# Mutating a nanobody against a bacterial RidA family protein

The surface this nanobody covered on its target, a bacterial RidA family protein, was made mainly of three loops: one near the N-terminus mixing hydrophobic and polar side chains, a stretch of small residues, and a methionine-bearing loop near the C-terminus.

Target sequence: MAIEKQVVRYGPMEQFIPEGVRSGDLLTLSGQVSLDASGAVVGEDDIAAQVVQAYKNVKEVLSHFDATMDNIVDEMWLVTDISNVMASMGTVWPLRAEAYGVANPDVSQTLVQVGGLAMPGLMIEVKCIARV

Starting nanobody: QVQLVESGGGLVQPGGRLRLSCAASGFIFRVWNMQWYRQSPGTERELVAAISGLLGLTDYGDSVKGRFTISRDNAKTTVYLEMNSLKPEDTATYYCSARRRGVDYWGRGTQVTVSS

Computed backbone of the complex, before any changes:
Amino acid sequence: MAIEKQVVRYGPMEQFIPEGVRSGDLLTLSGQVSLDASGAVVGEDDIAAQVVQAYKNVKEVLSHFDATMDNIVDEMWLVTDISNVMASMGTVWPLRAEAYGVANPDVSQTLVQVGGLAMPGLMIEVKCIARV
Amino acid sequence: QVQLVESGGGLVQPGGRLRLSCAASGFIFRVWNMQWYRQSPGTERELVAAISGLLGLTDYGDSVKGRFTISRDNAKTTVYLEMNSLKPEDTATYYCSARRRGVDYWGRGTQVTVSS
């Protein structure tokens, strides 16, 4: 039996890849990066600015499903320079907490270094799975 | 302001080839989806080819698969359509389109006529 899916499409590859897919109570989001609504990289060489923008974009996808950060159960941080991220944790980890609105969100987490992201200047991609 | 200017249309014999160009300006080209559509009189516009922002993923209408190739040059902010093995049924006005966040923008079109 085919699984019924509700999709939202508005990203840089929207004809090919939706920003979010809901099937029943499962909602998966395409990875979000530090691009604003115009398509510009926000915060080149500034991991803190990129974390803020990436979560702003996560919240935008969630809003199309009447969901919030409270619905996220899993996240993955795909970073281009894990040493830089680790050195910046005193700054970026509180910014992550601010995005969730709680000090220690109940979200499973992966942090991994990758060889690159889709566009020069991107330092982090945040991949999320939610329950709705 | 989004601007899309098509060129390269013309009259060609069946079996011939043409290359269409679409010069784009007024937006961050690399992250926008680009398309070619065509329309013959009395018909609806139909998708010919599409190329995504970022990864450059491509798709084609069934009637042009294997004959037409879409490509983009991010440095020149230009989209191309290479048209080979042209047939009389390819005769149409060809429109460049740009798409971002669910909004489509259109060029004025260029005429392609395939006739003996």

Numbering runs sequentially along each chain, without an antibody scheme. All structures were computed, and effects on binding were inferred from those models rather than measured. Each mutant was compared with the parent sequence, meaning the best design up to that point.

## S52→G, G53→E and R100→K

In the binder's CDR2, S52 lay against target M13 and F16, and G53 made a backbone hydrogen bond with P12. R100, in CDR3, only grazed the target. The triple mutant came out far behind in the prediction. It had no reliable pose, and the blame could not be assigned to one mutation.

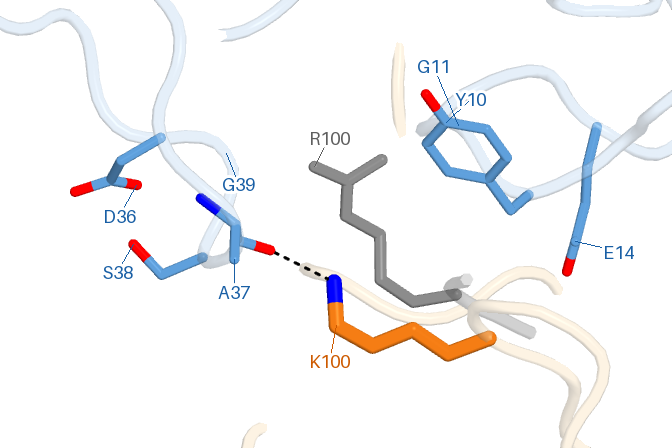
R100→K near target Y10, G11, E14 and D36–G39, with the old side chain gray, the new one orange and target residues blue. These views use one predicted model apiece and draw its polar contacts as dashes; only those that persist from model to model count as bonds in the text.

## G53→N

This mutation changed only the glycine bonded to target P12. Predicted affinity was much lower, and the complex could not be modelled confidently. Asparagine may have crowded a close backbone approach, which could also have applied to the earlier glutamate.

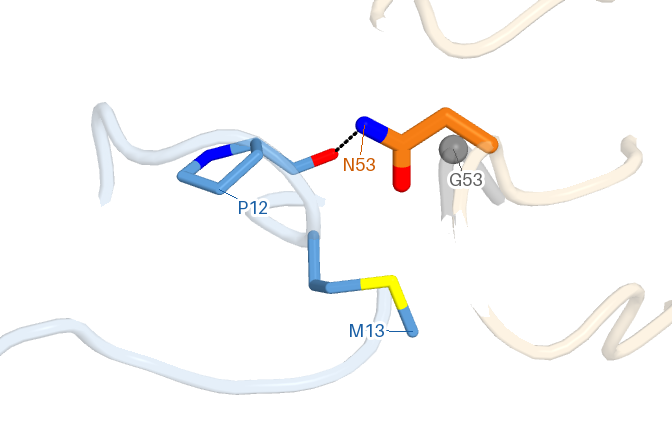
G53→N beside target P12 and M13.

## R101→Q

CDR3 residue R101 touched target Y10 and A37, made backbone hydrogen bonds to Y10 and E14, and formed a salt bridge with E60. The mutant came out behind in the prediction, with its placement uncertain. Neutral glutamine cannot form that salt bridge, which possibly mattered with this version of the loop.

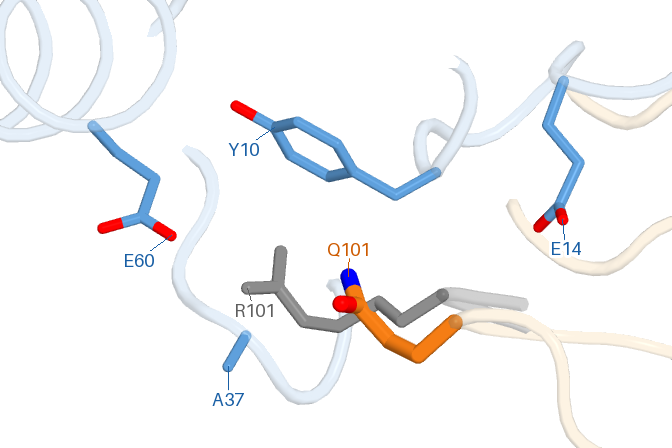
R101→Q with target Y10, E14, A37 and E60.

## I51→R, R100→P and R101→Q

Here the same glutamine accompanied mutations at two marginal positions: I51, which brushed target F16, and R100. The result was a predicted gain, and all three were carried forward.

Q101 rested on target A37 and S38, R51 stayed marginal, and P100 made no lasting contact. In CDR1, V31 gained contact with P12, and W32 with G11 and P12. The binder's R30–M119 and Q35–Q15 packing disappeared, as did the G53–P12 hydrogen bond. Since Q101 alone had been a predicted loss, one or both partners evidently mattered. Proline may have reshaped CDR3, but it was never tested separately.

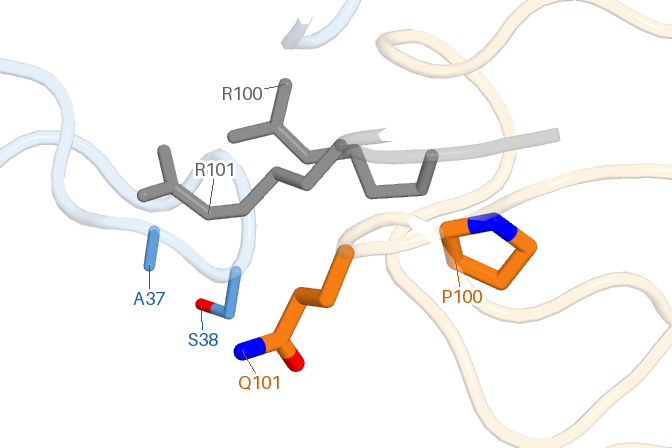
R101→Q and R100→P near target A37 and S38, with the old binder superimposed on the new pose.

## V31→A

V31 in CDR1 now touched all three target loops, at P12, G39 and M119. With alanine, predicted affinity was lower. A31 reached only G39, and binder I28 lost its own contact with that glycine. A lone methyl group was probably too small to bridge the loops.

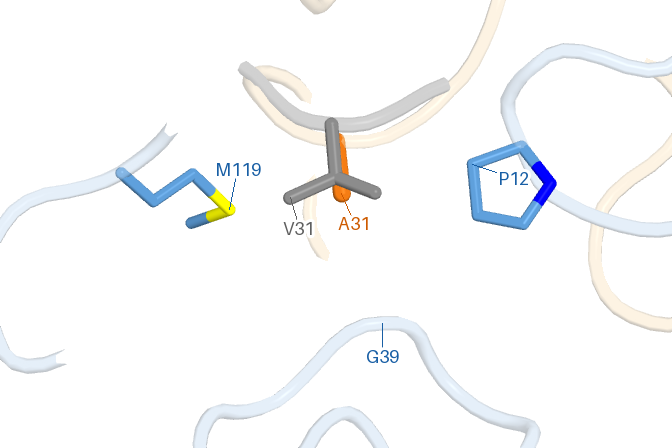
V31→A among target P12, G39 and M119.

## Q101→F

An aromatic ring replaced the glutamine lying against target A37 and S38. This brought a large predicted loss and no trustworthy pose. The rigid ring may have suited this small, partly polar patch less well than a flexible polar side chain.

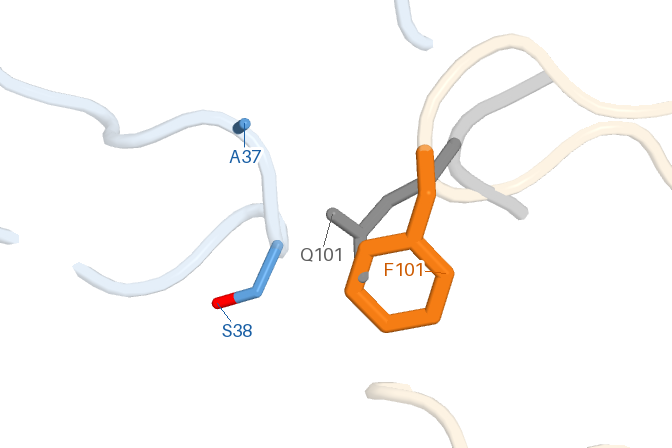
Q101→F next to target A37 and S38.

## R30→E, V31→I and L55→V

Binder R30 skimmed target M119 and P120, V31 bridged the loops, and L55 in CDR2 leaned on M13. The combination fell far behind in the prediction and yielded no dependable complex. A charge reversal and two reshaped hydrophobic contacts came together, so their effects could not be separated.

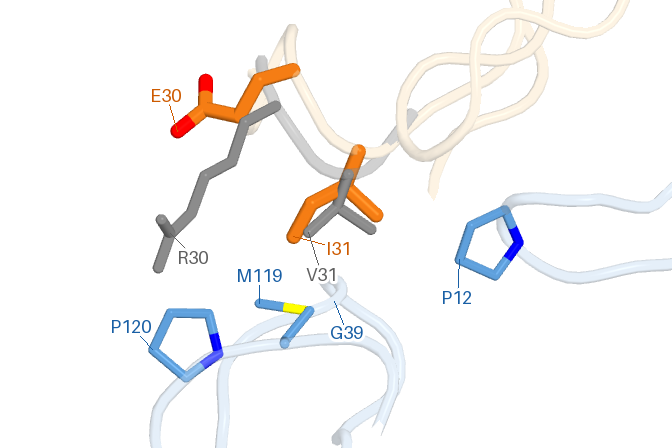
V31→I and R30→E with target P12, G39, M119 and P120.

## R99→Y

R99 in CDR3 formed a salt bridge with target E14. Predicted affinity was much lower with tyrosine, and no convincing pose emerged. Losing the positive partner for that glutamate was the likely cause.

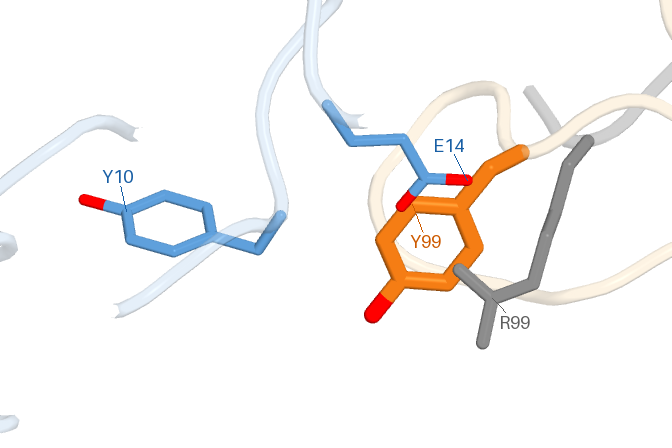
R99→Y near target Y10 and E14.

## R99→M

Methionine, long and flexible but uncharged, replaced the same partner of target E14. It too gave a large predicted loss and an uncertain pose. Reach alone was apparently insufficient, which pointed to arginine's charge and hydrogen bonding.

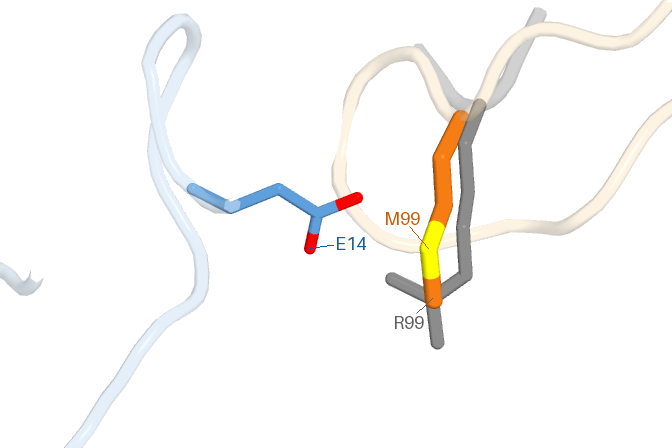
R99→M beside target E14.

## N33→T

N33 in CDR1 hydrogen-bonded to the backbone of target P12 and touched F16. Threonine came out ahead in the prediction and joined the parent sequence.

T33 kept both interactions, added a backbone-to-backbone hydrogen bond with P12, and made contact with Q15. Nearby, binder Q35 regained Q15 and L57 picked up M13. The compact side chain may have let CDR1 settle closer while still offering a hydrogen-bonding group.

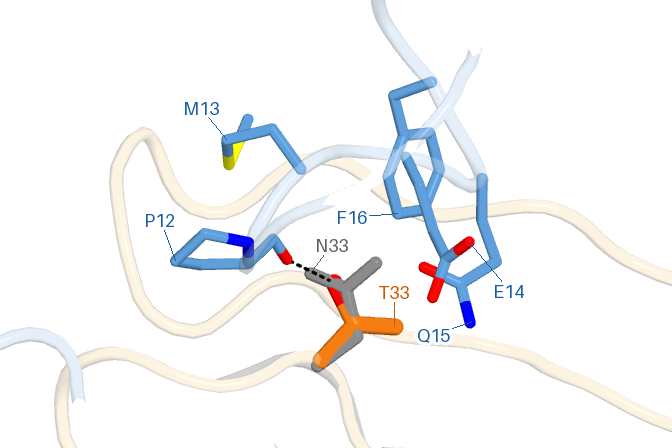
N33→T along target P12, M13, E14, Q15 and F16.

## A50→M

A50, at the start of CDR2, scarcely reached target F16. Predicted affinity was higher with methionine, which was kept.

M50 lay against both Q15 and F16. Binder T33 gained a hydrogen bond to Q15, while Q35 lost contact with it. The longer nonpolar side chain probably filled space beside the phenyl ring that alanine had left empty.

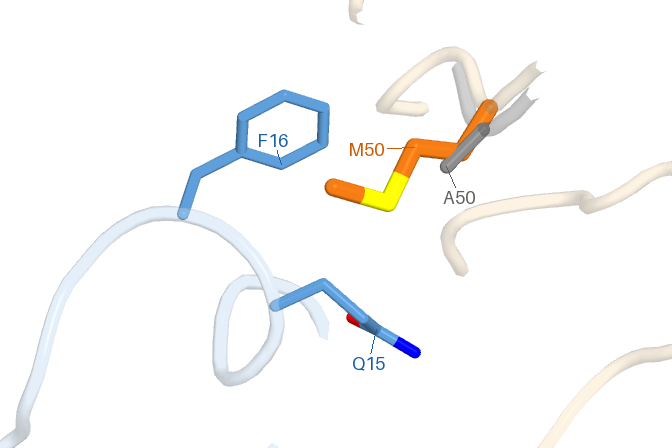
A50→M facing target Q15 and F16.

## R99→Y with T33 and M50 present

In the updated parent sequence, R99 still paired with target E14. Tyrosine again came out far behind in the prediction, without a reliable pose. The added contacts nearby seemingly could not replace the salt bridge.

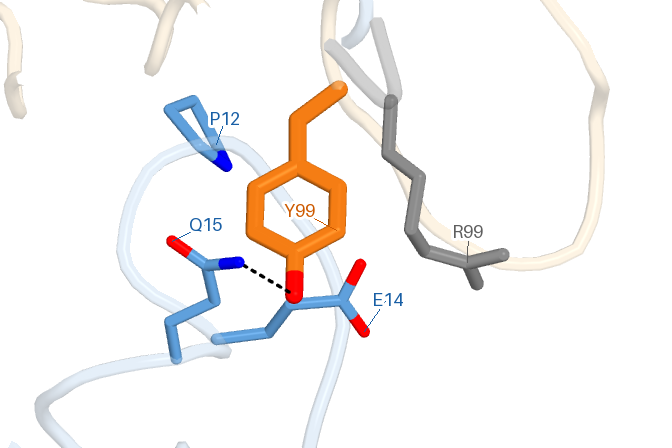
R99→Y with target P12, E14 and Q15.

## R30→D

Binder R30 remained in only glancing contact with target M119 and P120. Reversing its charge left predicted affinity essentially unchanged, and the parent sequence was retained. D30 made no persistent contact, as might be expected at the rim. This hinted that the earlier triple mutant containing E30 suffered more from I31 or V55, although the acid and the background differed.

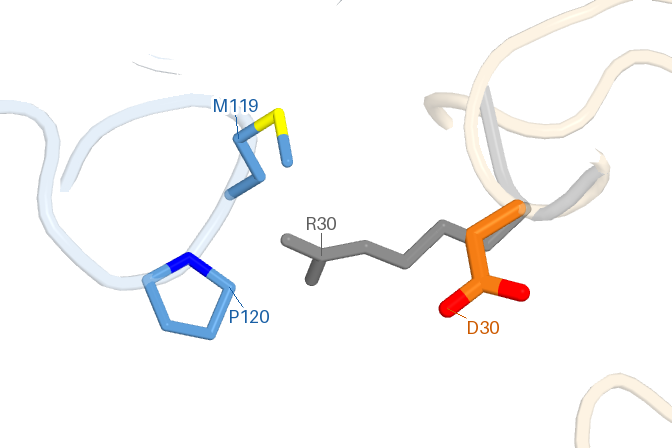
R30→D near target M119 and P120.

## L55→A

This mutation shortened the CDR2 leucine resting on target M13. A large predicted loss followed. A55 hardly reached the methionine, suggesting that leucine's hydrophobic bulk was important despite its having a single partner.

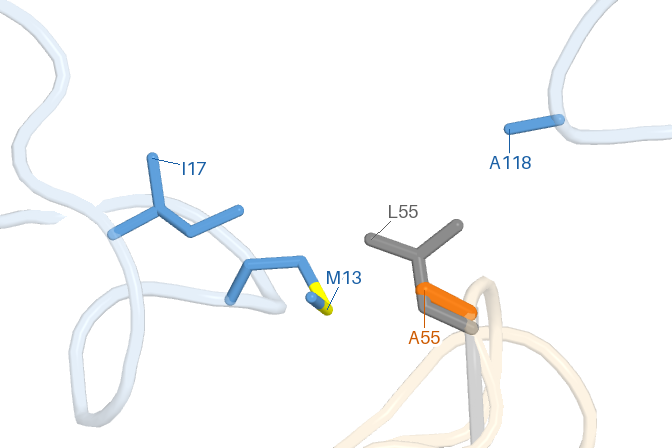
L55→A with target M13, I17 and A118.

## L55→E

Glutamate put a charge in place of the same leucine beside target M13. Predicted affinity was far lower. E55 had no stable target contact, and binder T33 lost its backbone-to-backbone bond with P12 and its hydrogen bond to Q15. Like alanine, glutamate probably failed to cover the nonpolar methionine, and here the disturbance extended to CDR1.

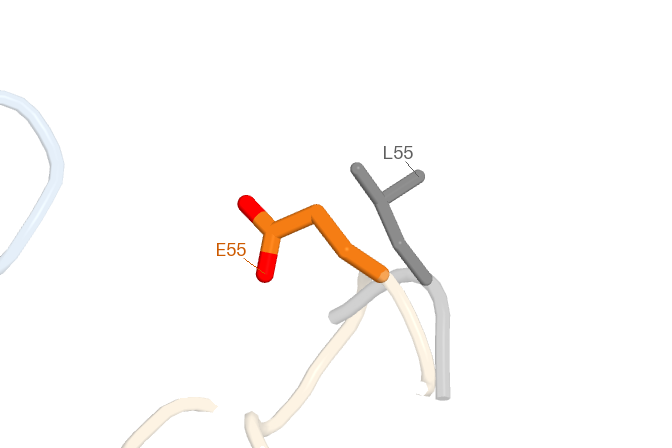
L55→E, with the old binder superimposed on the new pose and no target residue near enough to draw.

## The best design and what the target favors

The best design carried N33→T, A50→M, I51→R, R100→P and R101→Q. It came out far ahead of the start in the prediction, with a confidently modelled interface.

Final nanobody: QVQLVESGGGLVQPGGRLRLSCAASGFIFRVWTMQWYRQSPGTERELVAMRSGLLGLTDYGDSVKGRFTISRDNAKTTVYLEMNSLKPEDTATYYCSARPQGVDYWGRGTQVTVSS

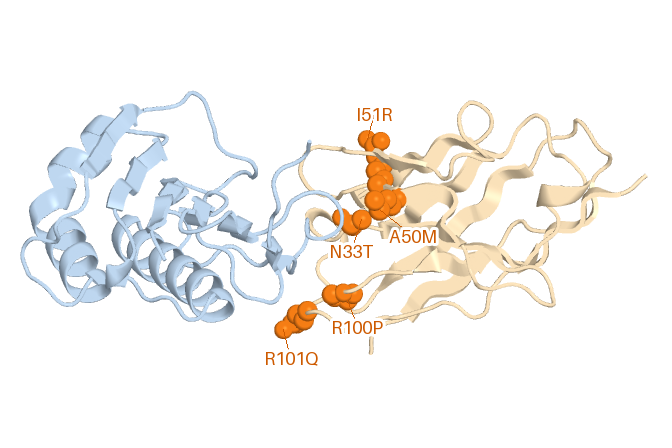
The whole final complex, with the target pale blue, the binder pale orange and side chains that differ from the start as orange spheres.

The predictions favor a binder built around target P12–F16. Arginine at binder position 99 pairs with E14, threonine at 33 hydrogen-bonds to P12 and Q15, methionine at 50 covers Q15 and F16, and leucine at 55 covers M13. Valine at 31 links P12 to G39 and M119. Binder I28, W32, S52, L54 and L57 add modelled contacts, but none was mutated alone. Glutamine at 101 suits A37 and S38, though it was favored only alongside R51 and P100.

Position 30 appears tolerant of either charge. The predictions argue against uncharged replacements at 99, a shorter side chain at 31, a small or acidic residue at 55, phenylalanine at 101 and, at least in the starting pose, replacing glycine at 53.